The target is N-acetylmuramoyl-L-alanine amidase from Gemmatimonas aurantiaca.

Target sequence: MSLTHPSPNHSARSHRVEALCVHWTGGSYASALDWTRRKESQVSYHAIIAPDGEVALCVPWDRASWSVGASRQPDDLRFTFGSKGNGATENIALAGGPPTKPTPAQVQVLVRLLRARMIAHQWPLTETWRIVGHVDLAMPRGRKTDPTGGAWLDLGAVRQAVSA

Starting minibinder sequence: DKYIRKWEKILRKMQKRFGPDVFREYENKLDQLANWLERYDENDDELTFDKLLEAFQSFFGDDFKDEDLENLAKDVIKDL

A model of the two together, with the target as the first chain:
């Protein structure tokens, strides 16, 4: 377990991992790294992907990152985690957000990382329902719009690329 | 779900006191508060006025006056 940019903001998992959750950070790569290393922020991700495709590993995969907050599983009975979203997800953020767009490098790295995590969990790559956005989990619905709000990231295309 | 009910109560009172745009204006700070509340709830700790006010001041002290945050915390604790 080789963290490149350790965050103190993580805890023991309250649920087995069932999903991979994609976010935008809402700011620059540097600001996200600085923010998540601060204990007072109460926020972290497992990984943050820079515009050039660099990956920061911030939270060990076996620890809950503090990423989805108040959450509920999607309306999909394949999930069993209820409101334990931080406990049940691995969280990958793209540095940026509206009005900027994700770069091709960010999307390519995201797909490779998602495939690697699906494989690490021994999940068939066809189980693309496990790849969700923060928007799909946040409570109340509509509280968060990342990563798909305003068509910022085409999560359907990401899922197809992972399963290809 | 005890955590989600507490969360929804807090949000309703924030919207009532600070306006309907609170979700959009303070999106990131609400993520911080939600994460704080979850760990508090997972530890089965009693949520007191003092602890809630401290969290509100920590996350929103630059956005709202101390009196408003105190009154918000009082309203939330009463409704729990």
């Amino acid at each position: 377990m080789s963290l490149t940019h350790p965050s103190p903001n993580h805890s023991a998992r309250s649920h087995r991992v069932e999903a991979l959750c994609v976010h935008w950070t809402g700011g620059s790569y540097a600001s996200a790294l600085d923010w998540t290393r601060r204990k007072e922020s109460q926020v972290s991700y497992h990984a943050i992907i820079a515009p050039d495709g660099e990956v920061a590993l911030c939270v060990p995969w076996d620890r809950a990152s503090w990423s989805v907050g108040a959450s509920r599983q999607p309306d999909d009975l394949r999930f069993t985690f209820g409101s334990k979203g931080n406990g049940a997800t691995e969280n990958i953020a793209l540095a940026g957000g509206p009005p900027t767009k994700p770069t091709p490098a960010q999307v390519q790295v995201l797909v490779r990382l998602l495939r690697a995590r699906m494989i690490a969990h021994q999940w068939p790559l066809t189980e693309t329902w496990r790849i969700v956005g923060h928007v799909d989990l946040a409570m109340p619905r509509g509280r968060k719009t990342d990563p798909t709000g305003g068509a910022w990231l085409d999560l359907g295309a990401v899922r197809q690329a992972v399963s290809a | 779900d005890k955590y989600i009910r507490k969360w929804e109560k807090i949000l309703r009172k924030m919207q009532k006191r600070f306006g309907p745009d609170v979700f959009r204006e303070y999106e990131n700070k609400l993520d911080q508060l939600a994460n704080w509340l979850e760990r508090y709830d997972e530890n089965d700790d009693e949520l007191t006025f003092d602890k809630l006010l401290e969290a509100f001041q920590s996350f929103f002290g630059d956005d709202f006056k101390d009196e408003d945050l105190e009154n918000l915390a009082k309203d939330v604790i009463k409704d729990l």

All structures and binding outcomes here are computational predictions, and none has been measured.

## Candidate 1: K6→E

With K6→E in helix 1, the binder is predicted to bind more tightly than the starting design. Neither side chain makes a lasting contact with the target, so the contacts offer no direct explanation. Elsewhere, binder Y3 and I4 gain contacts with target S83 and M139, respectively, and binder E38 adds a hydrogen bond to the target's N86 backbone, while binder N35 loses its packing against target Q42. This candidate becomes the current lead.

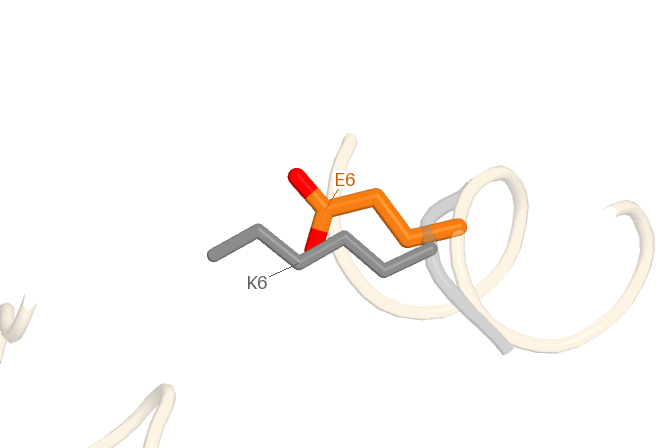
K6→E, with the old side chain gray and the new one orange; target residues, blue in close-ups, are too distant to appear here. Each close-up shows one of several predicted models, with close polar atoms joined by dashes; a bond that most other predictions lack is treated as absent in the text.

## Candidate 2: E38→A

E38→A in helix 2 is predicted to bind much more weakly than the current lead. The glutamate rests against target N86 and hydrogen-bonds to both its side chain and its backbone. Alanine only touches target G69. A methyl group cannot accept hydrogen bonds, which probably accounts for the loss, and E38 stays.

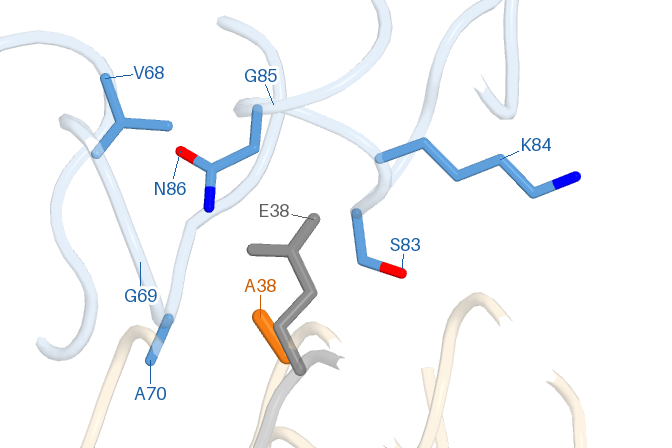
E38→A among target residues including G69, A70, G85 and N86.

## Candidate 3: R39→N

After R39→N, also in helix 2, predicted binding is far weaker. In the current lead, the arginine hydrogen-bonds to target Q42 and lies against target W66. The mutant has no reliably modelled position on the target. Asparagine may be too short to reach both partners, and the mutation is dropped.

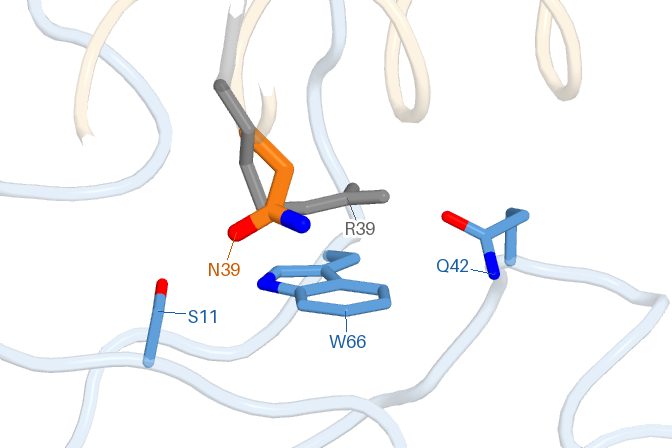
R39→N with target S11, Q42 and W66.

## Candidate 4: L11→A

The helix 1 mutation L11→A gives a candidate expected to bind much more weakly. Leucine only grazes target P140 and R143, and alanine makes no persistent contact. Binder I4 also loses target M139, and binder E27 ends up near the similarly negative target D146. Such a large penalty suggests that L11, which is retained, helps position other interface residues.

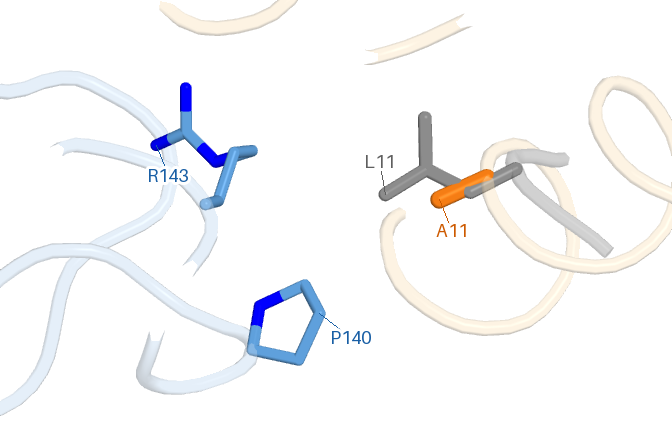
L11→A beside target P140 and R143.

## Candidate 5: W7→L

W7→L in helix 1 is predicted to bind far more weakly. The tryptophan fits against target A70 and R143 and donates a hydrogen bond to the backbone of target M139. With leucine, no dependable complex emerges. Leucine is hydrophobic but lacks both the broad ring and its NH, and either could matter. The current lead keeps W7.

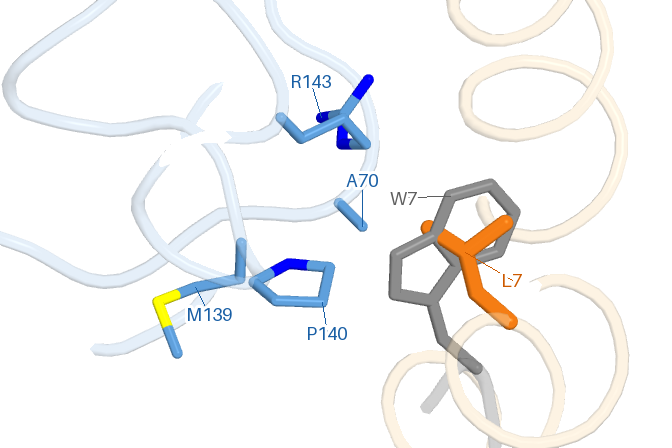
W7→L with target A70, M139, P140 and R143.

## Candidate 6: N35→S

Predicted binding falls sharply with N35→S in helix 2. The binder's asparagine hydrogen-bonds to the target backbone at Q42, W66 and G69 and to target N86, while also leaning on W66. The serine variant cannot be placed with confidence and is discarded. Its short hydroxyl side chain probably cannot replace an amide that donates and accepts in several directions.

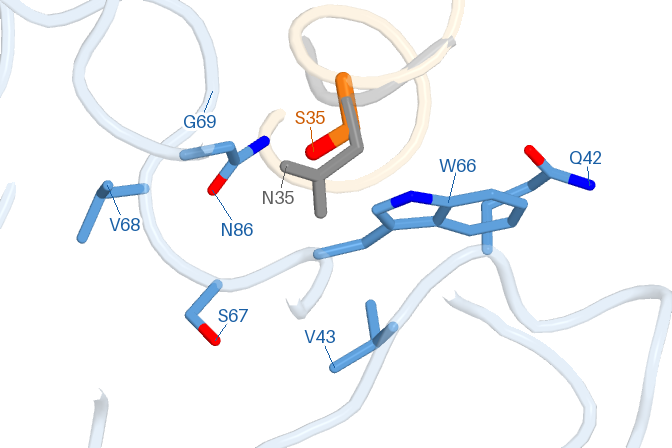
N35→S laid onto the earlier design's pose, with target residues including Q42, W66, G69 and N86.

## Candidate 7: Q32→H

A binder carrying Q32→H in helix 2 is predicted to bind much more weakly. Glutamine contacts target W35 and S41 and hydrogen-bonds to the target backbone at E40 and S41. Histidine keeps the S41 interactions and reaches target V43, but gives up W35 and E40.

Binder N35 and E38 also lose bonds to the target backbone, at Q42 and N86. New contacts from binder Y3 to target G69 and binder W36 to target Q42 apparently fail to compensate. The rigid ring may disturb the surrounding polar network, and Q32 remains.

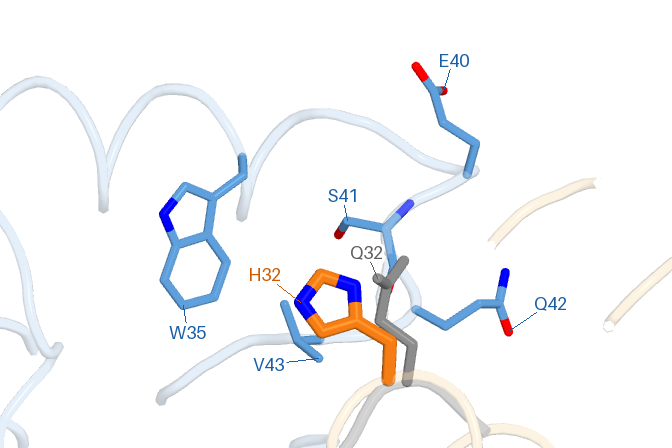
Q32→H with target W35, E40, S41, Q42 and V43.

## Candidate 8: E8→R

E8→R reverses a charge in helix 1, and computed binding is far weaker. Glutamate lightly brushes target M139 and P140. Arginine settles against M139 but brings its positive charge near target R72. Meanwhile, binder D1 loses its salt bridge to R72, Y3 its contact with target S83, and W7 its bond to the M139 backbone. Repulsion plausibly unsettles this part of the helix, and E8 is kept.

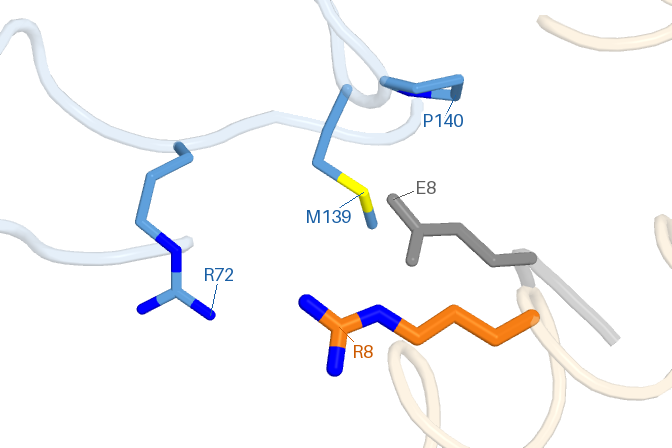
E8→R near target R72, M139 and P140.

## Candidate 9: Y3→M

Y3→M in helix 1 is predicted to bind more tightly. Tyrosine hydrogen-bonds to the backbone of target A70 and touches target S83, whereas methionine simply nestles against A70. Binder W7 gains packing with target M139. Binder E38 gains a contact with target G69 and a bond to the A70 backbone, though it loses its bond to the target's N86 side chain, and binder A34 loses touch with A70.

The flexible methionine may let its neighbours fit better while freeing the A70 backbone for E38. The current lead now carries K6→E and Y3→M.

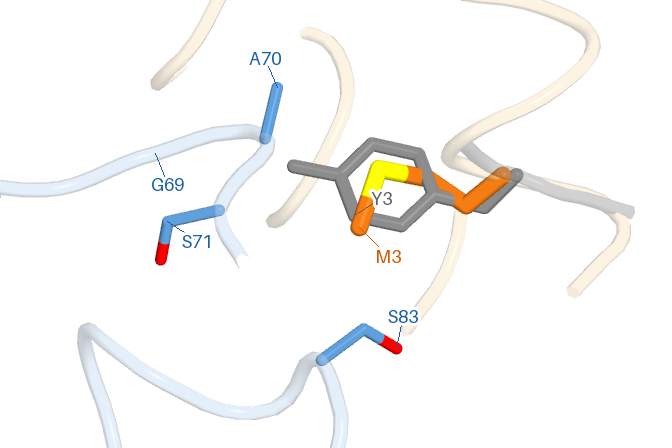
Y3→M with target G69, A70, S71 and S83.

## Candidate 10: D31→Y

With D31→Y in helix 2, the design is expected to bind much more weakly than the current lead. Aspartate forms salt bridges with target R143 and K144, and the tyrosine variant finds no trustworthy bound arrangement. Lost charge pairing is a likely cause, perhaps worsened by the bulky ring. D31 stays.

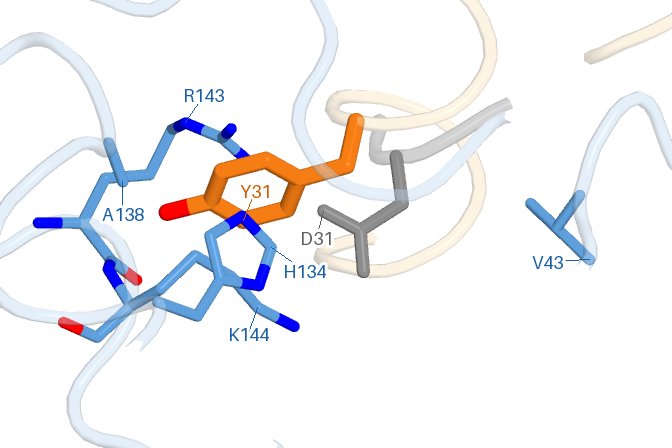
D31→Y laid onto the earlier design's pose, with target residues including H134, R143 and K144.

## Candidate 11: W7→M

W7→M greatly weakens predicted binding. Tryptophan now spans target A70, M139 and R143 and bonds to the M139 backbone, while methionine retains only A70. Binder I4 also loses target S71, and binder E27 approaches the like charge of target D146. Together with the leucine result, this suggests that hydrophobicity alone is insufficient here. The current lead is unchanged.

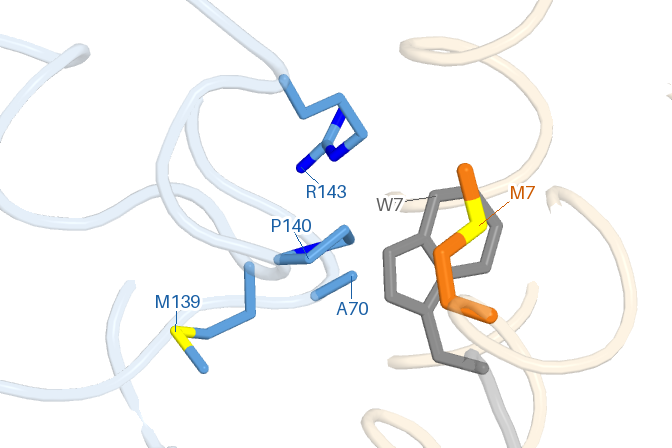
W7→M beside target A70, M139, P140 and R143.

## Candidate 12: R39→Q

The R39→Q candidate is predicted to bind far more weakly. Arginine's contacts with target Q42 and W66 give way to an uncertain placement of the whole binder. Glutamine is longer than asparagine yet also fails, so the site probably depends on arginine's full reach or its flat, charged group, which suits an aromatic neighbour. R39 is retained.

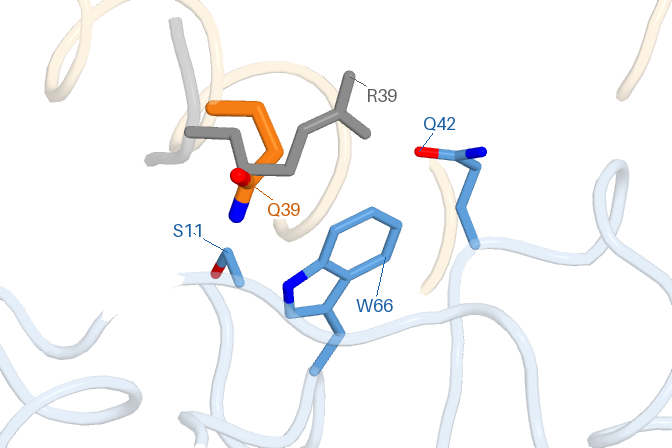
R39→Q near target S11, Q42 and W66.

## Candidate 13: E27→Y

Much weaker binding is predicted for E27→Y in helix 2. Glutamate lies along target K144 and forms a salt bridge with it, while the mutant yields no credible bound structure and is set aside. As at binder position 31, a neutral ring seems a poor substitute for an acid facing this positive patch.

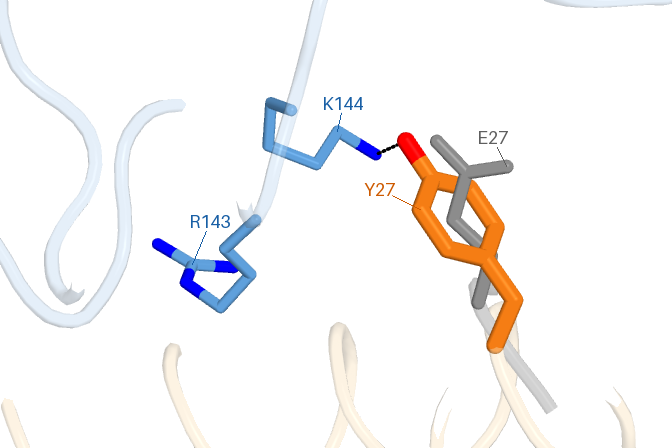
E27→Y with target R143 and K144.

## Candidate 14: E42→D

E42→D in helix 2 leaves predicted binding about the same. Glutamate touches and hydrogen-bonds to target S14, whereas the shorter aspartate forms a salt bridge with target K84. The exchange appears roughly even, and the current lead keeps E42.

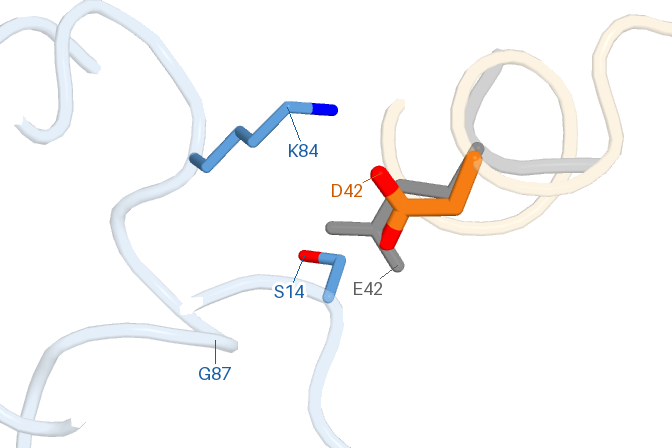
E42→D with target S14, K84 and G87.

## Candidate 15: N35→L

With N35→L, the binder is predicted to bind much more weakly. In the current lead, asparagine bonds to target N86 and the target backbone at Q42, W66, S67 and G69. Leucine is similar in size, but its side chain cannot hydrogen-bond, and the modelled complex is unreliable. Since serine also fails, the site seems to need both the amide's shape and its polarity. N35 stays.

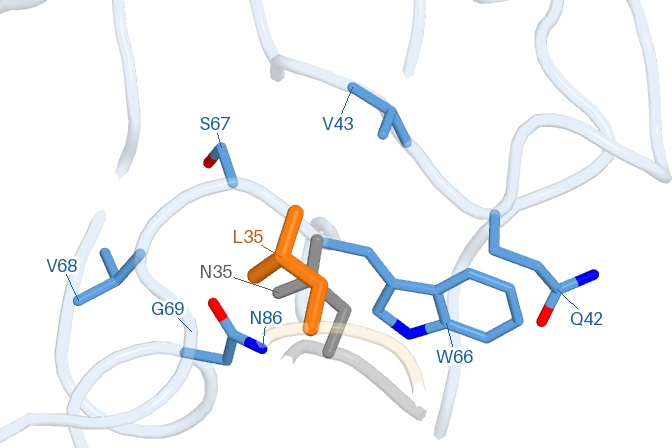
N35→L among target residues including Q42, W66, S67, G69 and N86.

## The resulting design and its interface

The best design overall is candidate 9, which combines K6→E and Y3→M and is predicted to bind far more tightly than the start.

Final sequence: DKMIREWEKILRKMQKRFGPDVFREYENKLDQLANWLERYDENDDELTFDKLLEAFQSFFGDDFKDEDLENLAKDVIKDL

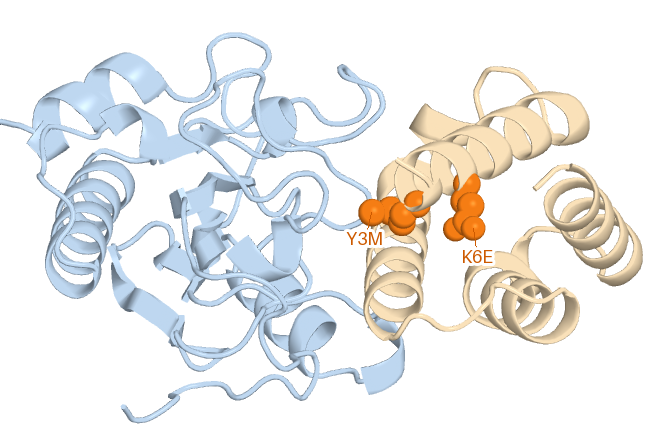
The whole final complex, with the target pale blue, the binder pale orange, and the side chains from K6→E and Y3→M as orange spheres.

The predictions favor a binder whose helix 2 presents well-matched polar side chains. Amides at positions 32 and 35 and glutamate at 38 hydrogen-bond to the target backbone, while arginine at 39 reaches target Q42 and W66. Acids at 27 and 31 complement the positive patch of target R143 and K144. Position 42 accepts either acid.

On helix 1, they favor tryptophan at 7, which combines broad packing with a hydrogen bond, and methionine over tyrosine at 3. Leucine is preferred to alanine at 11, and glutamate to lysine at 6, although these positions have little or no direct contact with the target.

The changes to avoid, according to these predictions, are shortening or reshaping the side chains at binder positions 32, 35, 38 and 39, replacing W7 with a nonaromatic hydrophobic residue, exchanging the acids at 27 or 31 for tyrosine, and placing a positive charge at position 8, near target R72.